Interviewer: The target is the response regulator PleD, with this sequence: MPAISDQDILGSRLLIIDDEAANIGLLETLLADEGFEQVLSTTDPSRCEALVSAFQPDLILLDLWMPEVDGFEVLARLDQHQQGYLPVIVLTADASRRTRHRALALGARDLLTKPLDALDVMLRIWNQLETVQLFRRLQRHVDGLDSPGAGLRGRL

The starting minibinder is: SAERNEFFKRTMLEFVQHTKRTKPGFTDDRLFTAYHDVSGVPEATARRQHDEVMRRYARAVAAAAQ

Folding the sequences together gives this model.
């Protein structure tokens, strides 16, 4: 298997949706320190669909705990809007089993409880981006098998 | 590891579901070939993982039909 490189992961595009600028700042600092250079953030969740379309993120970090907006409704809209594999990691202060089950039922791929542990957050993000890279490699192979004249790369 | 193995299988399940929706004539053998080529794991391992994923897919289809 060609390994998924650190460069593939660090070149990923991340979208942060959180109405509190301090939470965004923490995540942006952690991501920049790790070497991610393509991070976009918003404090306005009503812009999420437009930003997904314009920015084409590989991964979304979504805060559920937004007092003016139902984060579960935002999560459901993101799940229905996407046309490819676009994982959403949910961040929440509420560690309850009900919140976890609801977020996962609405399409979240992982849930992290605030306050965030920097190492845990980075490991979870890294694991999800590896999944994105694998999905896209599989997609390219499948698409290449359907195209006339396309060669199969990597037959051993 | 069990965690990495589960990540691969979960991703493959989502990929199988996507491909079945978008390429209905694409065979299970071609899905296996794509997985084996991309993953690079030994063929016996890829076959075992693919078989398990296809069982999960069949259960999901059966559950949705109820």
């Amino acid at each position: 298997m060609p390994a998924i490189s650190d460069q593939d992961i660090l070149g990923s595009r991340l979208l942060i949706i959180d109405d509190e600028a301090a939470n965004i700042g923490l995540l942006e600092t952690l991501l920049a320190d790790e070497g991610f250079e393509q991070v976009l953030s918003t404090t306005d969740p009503s812009r999420c669909e437009a930003l997904v379309s314009a920015f084409q993120p590989d991964l979304i970090l979504l805060d559920l705990w937004m007092p003016e907006v139902d984060g579960f409704e935002v999560l459901a809209r993101l799940d229905q809007h996407q046309q490819g594999y676009l994982p959403v990691i949910v961040l929440t202060a509420d560690a309850s089993r009900r919140t976890r089950h609801r977020a996962l039922a609405l399409g979240a791929r992982d849930l992290l409880t605030k306050p965030l542990d920097a190492l845990d957050v980075m490991l979870r993000i890294w694991n999800q981006l590896e999944t994105v890279q694998l999905f896209r490699r599989l997609q390219r192979h499948v698409d290449g098998l359907d195209s006339p004249g396309a060669g199969l790369r990597g037959r051993l | 590891s069990a965690e990495r193995n589960e990540f691969f299988k979960r991703t493959m399940l989502e990929f199988v579901q996507h491909t079945k929706r978008t390429k209905p004539g694409f065979t299970d053998d071609r899905l296996f070939t794509a997985y084996h080529d991309v993953s690079g794991v030994p063929e016996a391992t890829a076959r075992r993982q693919h078989d398990e994923v296809m069982r999960r897919y069949a259960r999901a289809v059966a559950a949705a039909a109820q």

Every structure here is predicted, and every binding outcome is inferred from those structures rather than measured.

How does the binder fare with F15V and F26H?

Designer: It is a far better predicted binder and becomes the reference, the design that later mutations build on. In helix 1, V15 keeps the phenylalanine's contacts with target F135, L138 and Q139 but loses V142. In the loop, H26 keeps target V142 and loses L145. Elsewhere, binder F8 reaches target L138, binder T19 hydrogen-bonds to target Q139, and binder E14 trades its hydrogen bond with target Y85 for packing against F135. The smaller valine may let the helix settle differently, though neither mutation is tested alone.

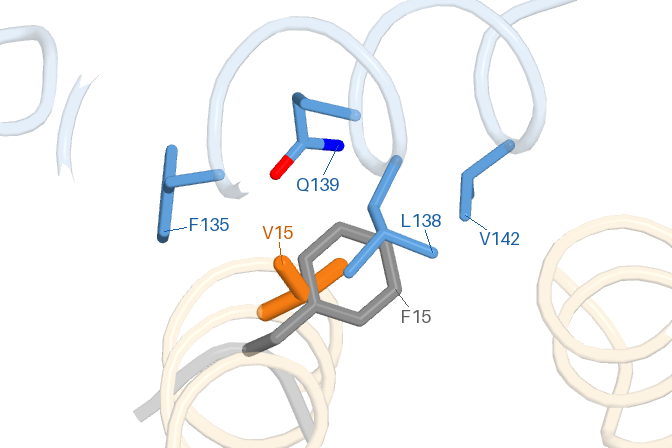
F15V is shown with the old side chain in gray, the new one in orange, and target F135, L138, Q139 and V142 in blue. Here and below, any dashes link polar atoms that lie close in one sampled model; only those that persist from model to model count as bonds in the text.

Interviewer: What about M12D with V38I?

Designer: Predicted affinity falls sharply. M12 in helix 1 and V38 in helix 2 both rest on target L138, and the valine also meets target P2, R137 and H141. The candidate has no reliable placement, so its new contacts are unknown. Aspartate would put a charge against leucine, and isoleucine might crowd its site.

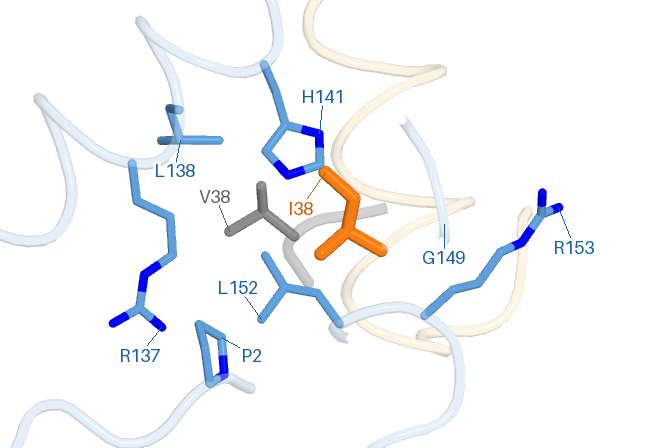
V38I is overlaid on the reference pose near target P2, R137, L138 and H141.

Interviewer: And F8Y with V38A?

Designer: That is a far poorer predicted binder, with no dependable bound structure. F8 in helix 1 lies against target M1, P2, L134 and L138. A tyrosine hydroxyl may suit that nonpolar patch badly, while alanine at 38 would offer less packing surface.

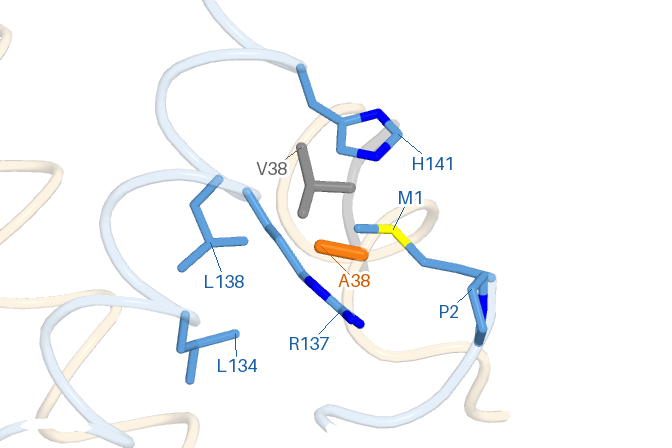
V38A appears beside target P2, R137, L138 and H141.

Interviewer: What do H36D and D37Q do?

Designer: They greatly lower predicted affinity and leave the binding position uncertain. In helix 2, H36 has no consistent target partner, while D37 forms a salt bridge with target R153. Glutamine lacks that charge, and aspartate at 36 could weaken the helix.

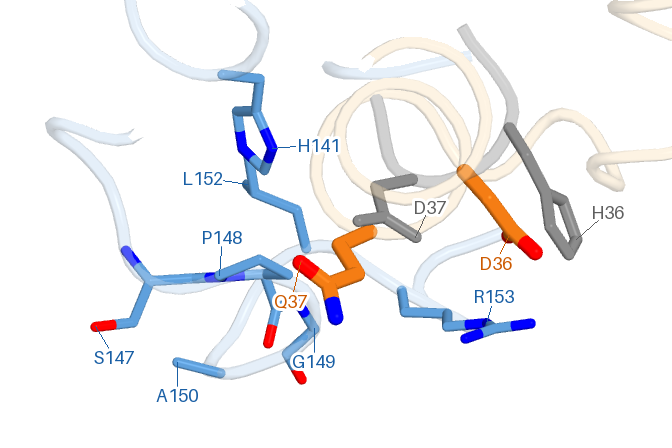
D37Q and H36D are overlaid on the reference pose near target H141, L152 and R153.

Interviewer: How does H18N with Y35N compare?

Designer: It is a much poorer predicted binder that cannot be placed reliably. H18 in helix 1 leans on target F135, and Y35 in helix 2 only grazes target L138. Replacing both rings with small amides may cost packing at the interface or within the binder.

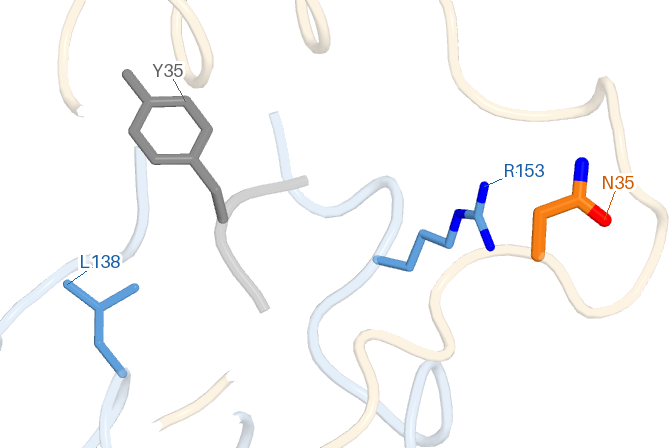
Y35N is superimposed on the reference pose beside target L138 and R153.

Interviewer: What happens with R4Y and A34F?

Designer: Predicted affinity drops steeply, and no clear binding mode emerges. R4 in helix 1 touches target M1, while A34 in helix 2 sits against target H141 and V142. Phenylalanine may be too large there, although the tyrosine could also contribute.

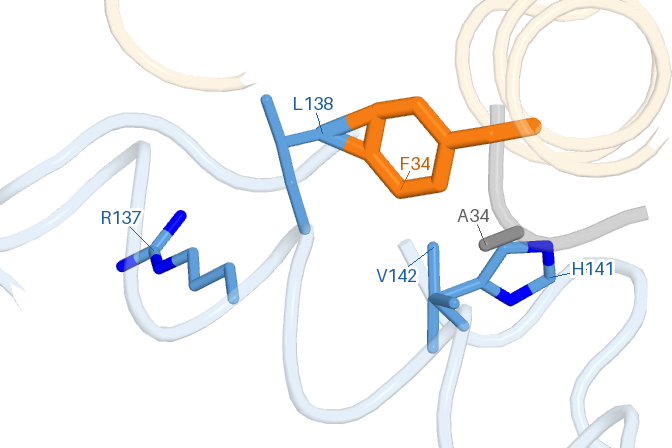
A34F is drawn with target R137, L138, H141 and V142.

Interviewer: And R30V with S39T?

Designer: This candidate is a far poorer predicted binder, with an unresolved interface. Both positions are in helix 2: R30 contacts target V142, and S39 makes a backbone-to-backbone hydrogen bond with target M1. Valine and threonine branch close to the backbone, which might distort the helix and disturb that bond.

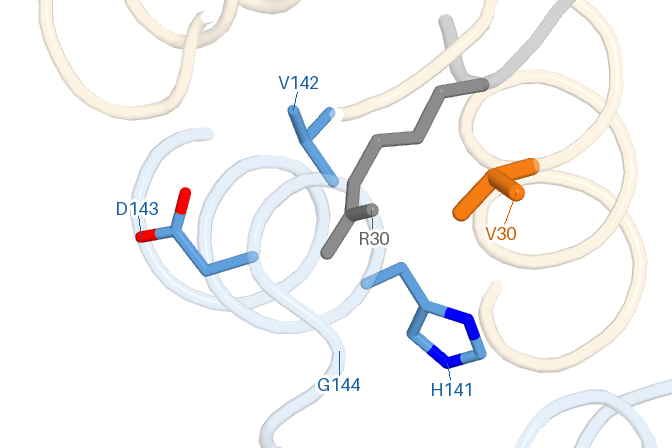
R30V is overlaid on the reference pose near target H141, V142 and D143.

Interviewer: What comes of T19R, H26E and L31A?

Designer: A large fall in predicted affinity, with no trustworthy complex. T19 in helix 1 hydrogen-bonds to target Q139, while H26 in the loop and L31 in helix 2 meet target V142. Arginine may not preserve the bond, alanine has less reach, and glutamate could be repelled by target D143 and D146.

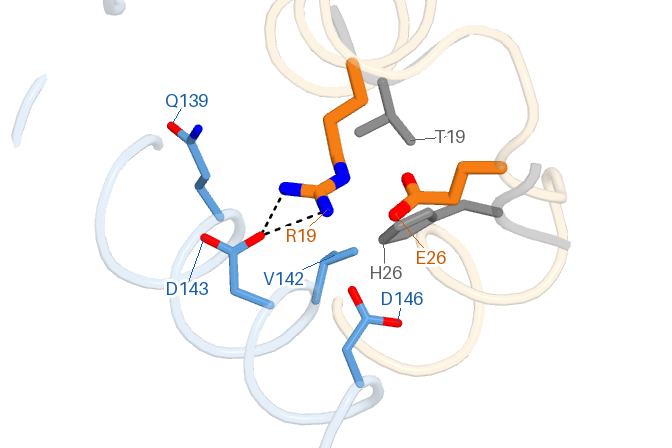
T19R and H26E appear with target Q139, V142, D143 and D146.

Interviewer: How about V15A, D37S and V38E?

Designer: The result is a much poorer predicted binder whose placement is doubtful. Alanine would cover less of target F135 and L138, serine cannot keep the salt bridge to target R153, and glutamate brings a charge toward target L138. Any of these could be responsible.

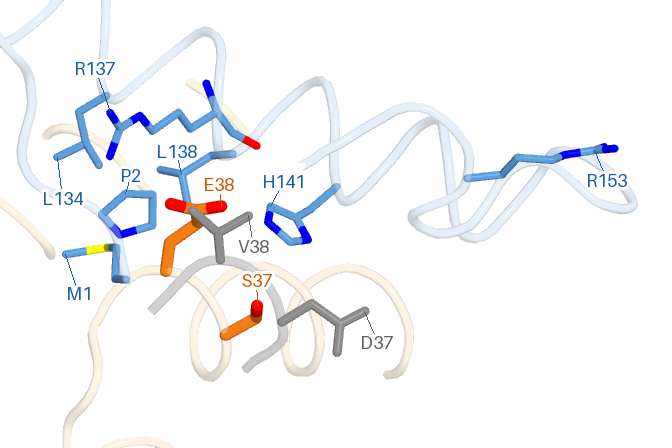
V38E and D37S are shown near target R137, L138, H141 and R153.

Interviewer: What do N5V, H26F and A34V do?

Designer: Predicted affinity rises, and this candidate becomes the reference. In helix 1, V5 packs against target M1, which asparagine only brushed. The restored F26 extends beyond target V142 to L145 and D146. V34 keeps target H141 and V142 and adds L138. Binder F7 also gains target I4, and binder K23 gains target V142 and a salt bridge to D146, while losing packing against D143. Binder V15 and T19 both lose target Q139. Fuller nonpolar packing plausibly outweighs those losses, but no single mutation can take the credit.

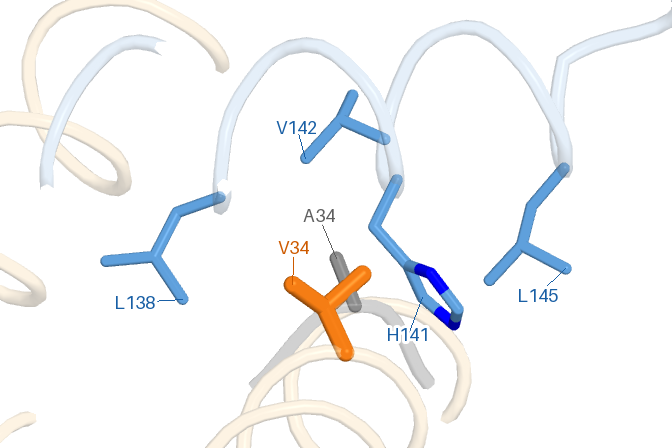
A34V is drawn beside target L138, H141, V142 and L145.

Interviewer: And R4P, F8N and F26I?

Designer: They give a far poorer predicted binder with no settled position. Binder R4 now just skims target P2, but proline could disrupt helix 1. The other mutations remove rings that cover target M1, P2, L134 and L138 at one end of the site, and V142, L145 and D146 at the other.

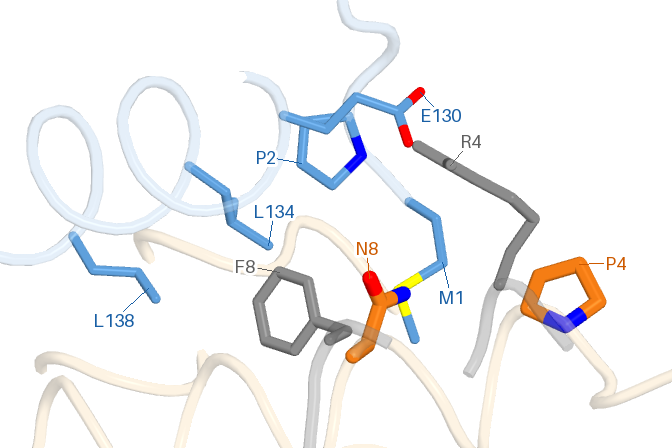
F8N and R4P are overlaid on the reference pose near target M1, P2, L134 and L138.

Interviewer: How does V34L with S39T fare?

Designer: Predicted affinity falls a long way, and the new contacts cannot be established. Leucine may overfill the space that valine occupies among target L138, H141 and V142. Threonine might disturb the serine's packing and backbone bond with target M1.

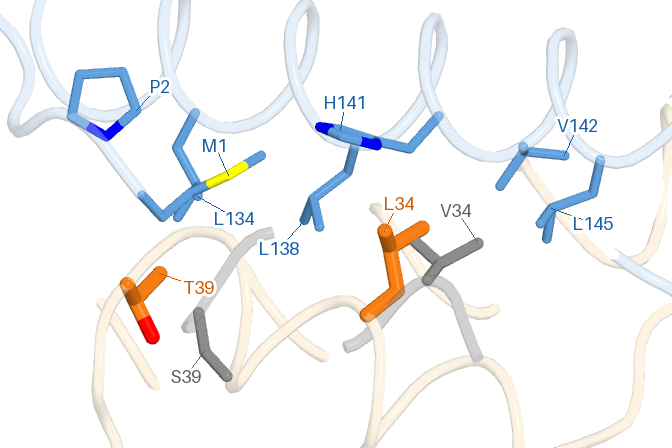
V34L and S39T appear with target M1, L138, H141 and V142.

Interviewer: What about V5N and T11V?

Designer: Predicted affinity is essentially unchanged, so the reference stays. N5 returns to a marginal touch on target M1. In helix 1, V11 keeps the threonine's contacts with target L134 and F135 and exchanges L138 for T131. Binder F7 loses target I4. Both mutations may be nearly neutral, or their effects may cancel.

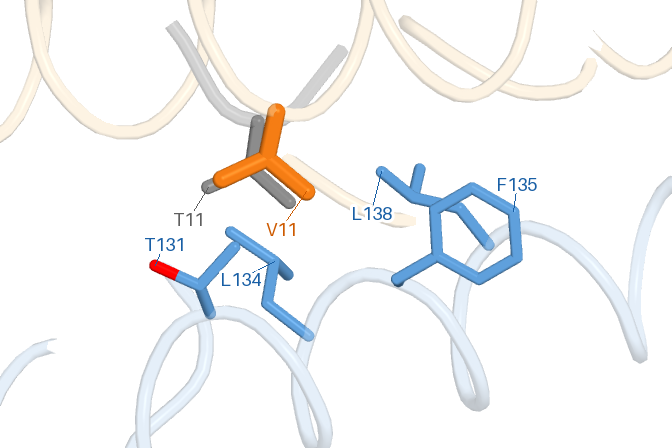
T11V is shown among target T131, L134, F135 and L138.

Interviewer: And K23I with V38A?

Designer: That is a far poorer predicted binder, lacking a convincing bound arrangement. K23 in the loop forms salt bridges with target D143 and D146, which isoleucine cannot do. Alanine at 38 may also leave a gap against target R137, L138 and H141.

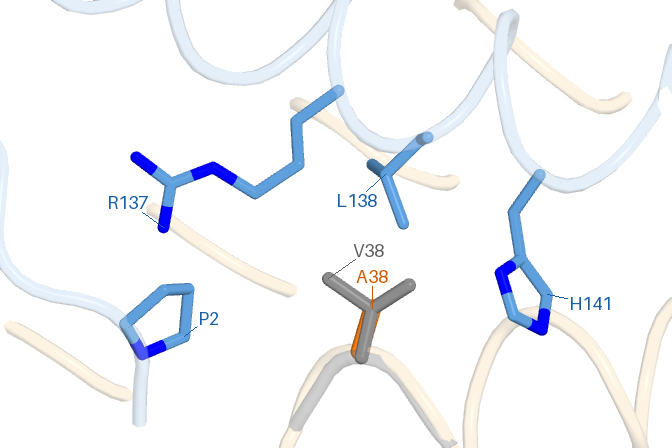
V38A is superimposed on the reference pose beside target R137, L138 and H141.

Interviewer: What happens with F7A, F26Y and V34L?

Designer: Predicted affinity plunges, and the interface becomes uncertain. F7 in helix 1 spans target I4, E130, T131 and L134, probably beyond alanine's reach. Tyrosine adds a hydroxyl near target V142, L145 and D146, and leucine may again be too bulky at 34.

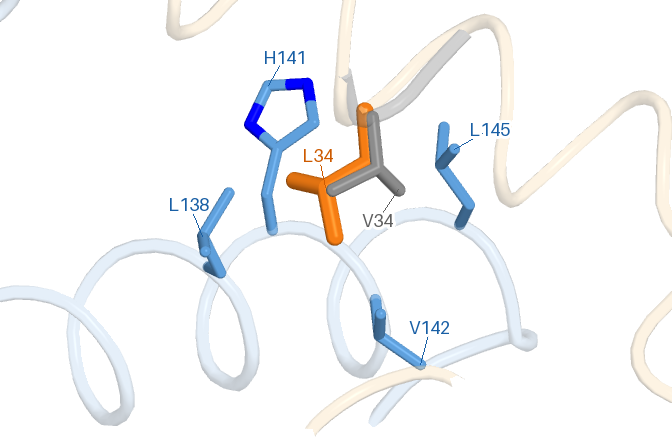
V34L is overlaid on the reference pose near target L138, H141, V142 and L145.

Interviewer: How about M12F with E14L?

Designer: This is a better predicted binder and becomes the reference. Both positions are in helix 1. F12 rests on target L138, as methionine did. L14 gives up the glutamate's salt bridge to target R109, keeps F135 and adds Y85. Leucine against those rings may be worth more than the charge pair, though the phenylalanine could contribute too.

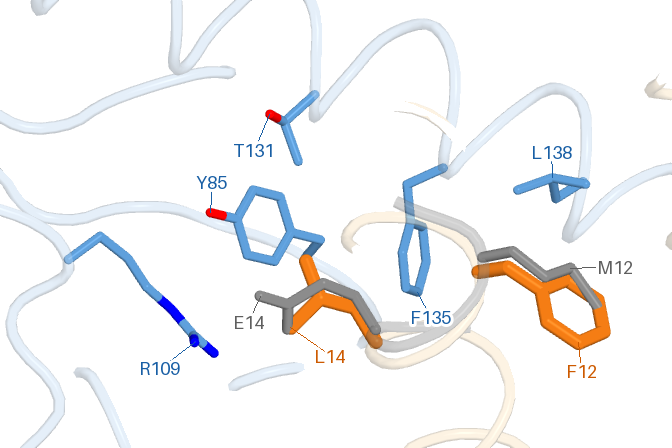
E14L and M12F are drawn with target Y85, R109, F135 and L138.

Interviewer: Which design is best overall?

Designer: That one, a far better predicted binder than the start, with a confidently modelled interface. It carries N5V, M12F, E14L, F15V and A34V: SAERVEFFKRTFLLVVQHTKRTKPGFTDDRLFTVYHDVSGVPEATARRQHDEVMRRYARAVAAAAQ

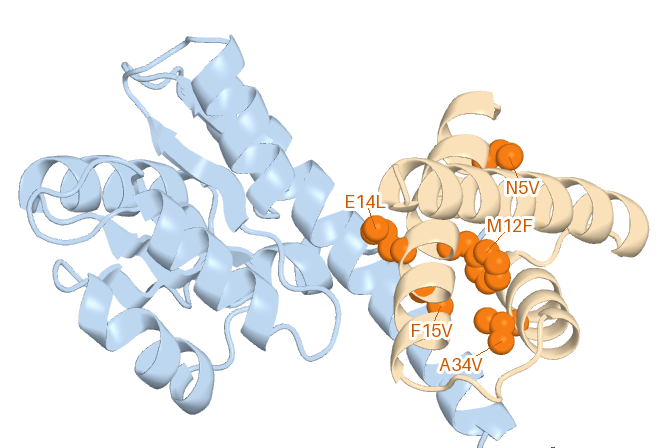
The whole final complex shows the target in pale blue and the binder in pale orange, with side chains that differ from the start as orange spheres.

Interviewer: So what does this target want from a binder?

Designer: The predictions favor nonpolar cover along the target helix bearing L134, F135, L138, V142 and L145. Binder helix 1 supplies phenylalanines at 7, 8 and 12, leucine at 14, a compact valine at 15 and histidine at 18. Positions 5 and 11 appear more permissive.

In the binder's loop, they favor a positive K23 facing target D143 and D146, and a ring at 26 over target V142. In helix 2, they favor valines at 34 and 38 against target L138 and H141, with serine at 39 beside target M1.

They argue against putting charge next to target L138, stripping the aromatic side chains, going larger than valine at 34, resizing 38 or adding proline to helix 1. Because the mutations come in groups, each preference remains an inference.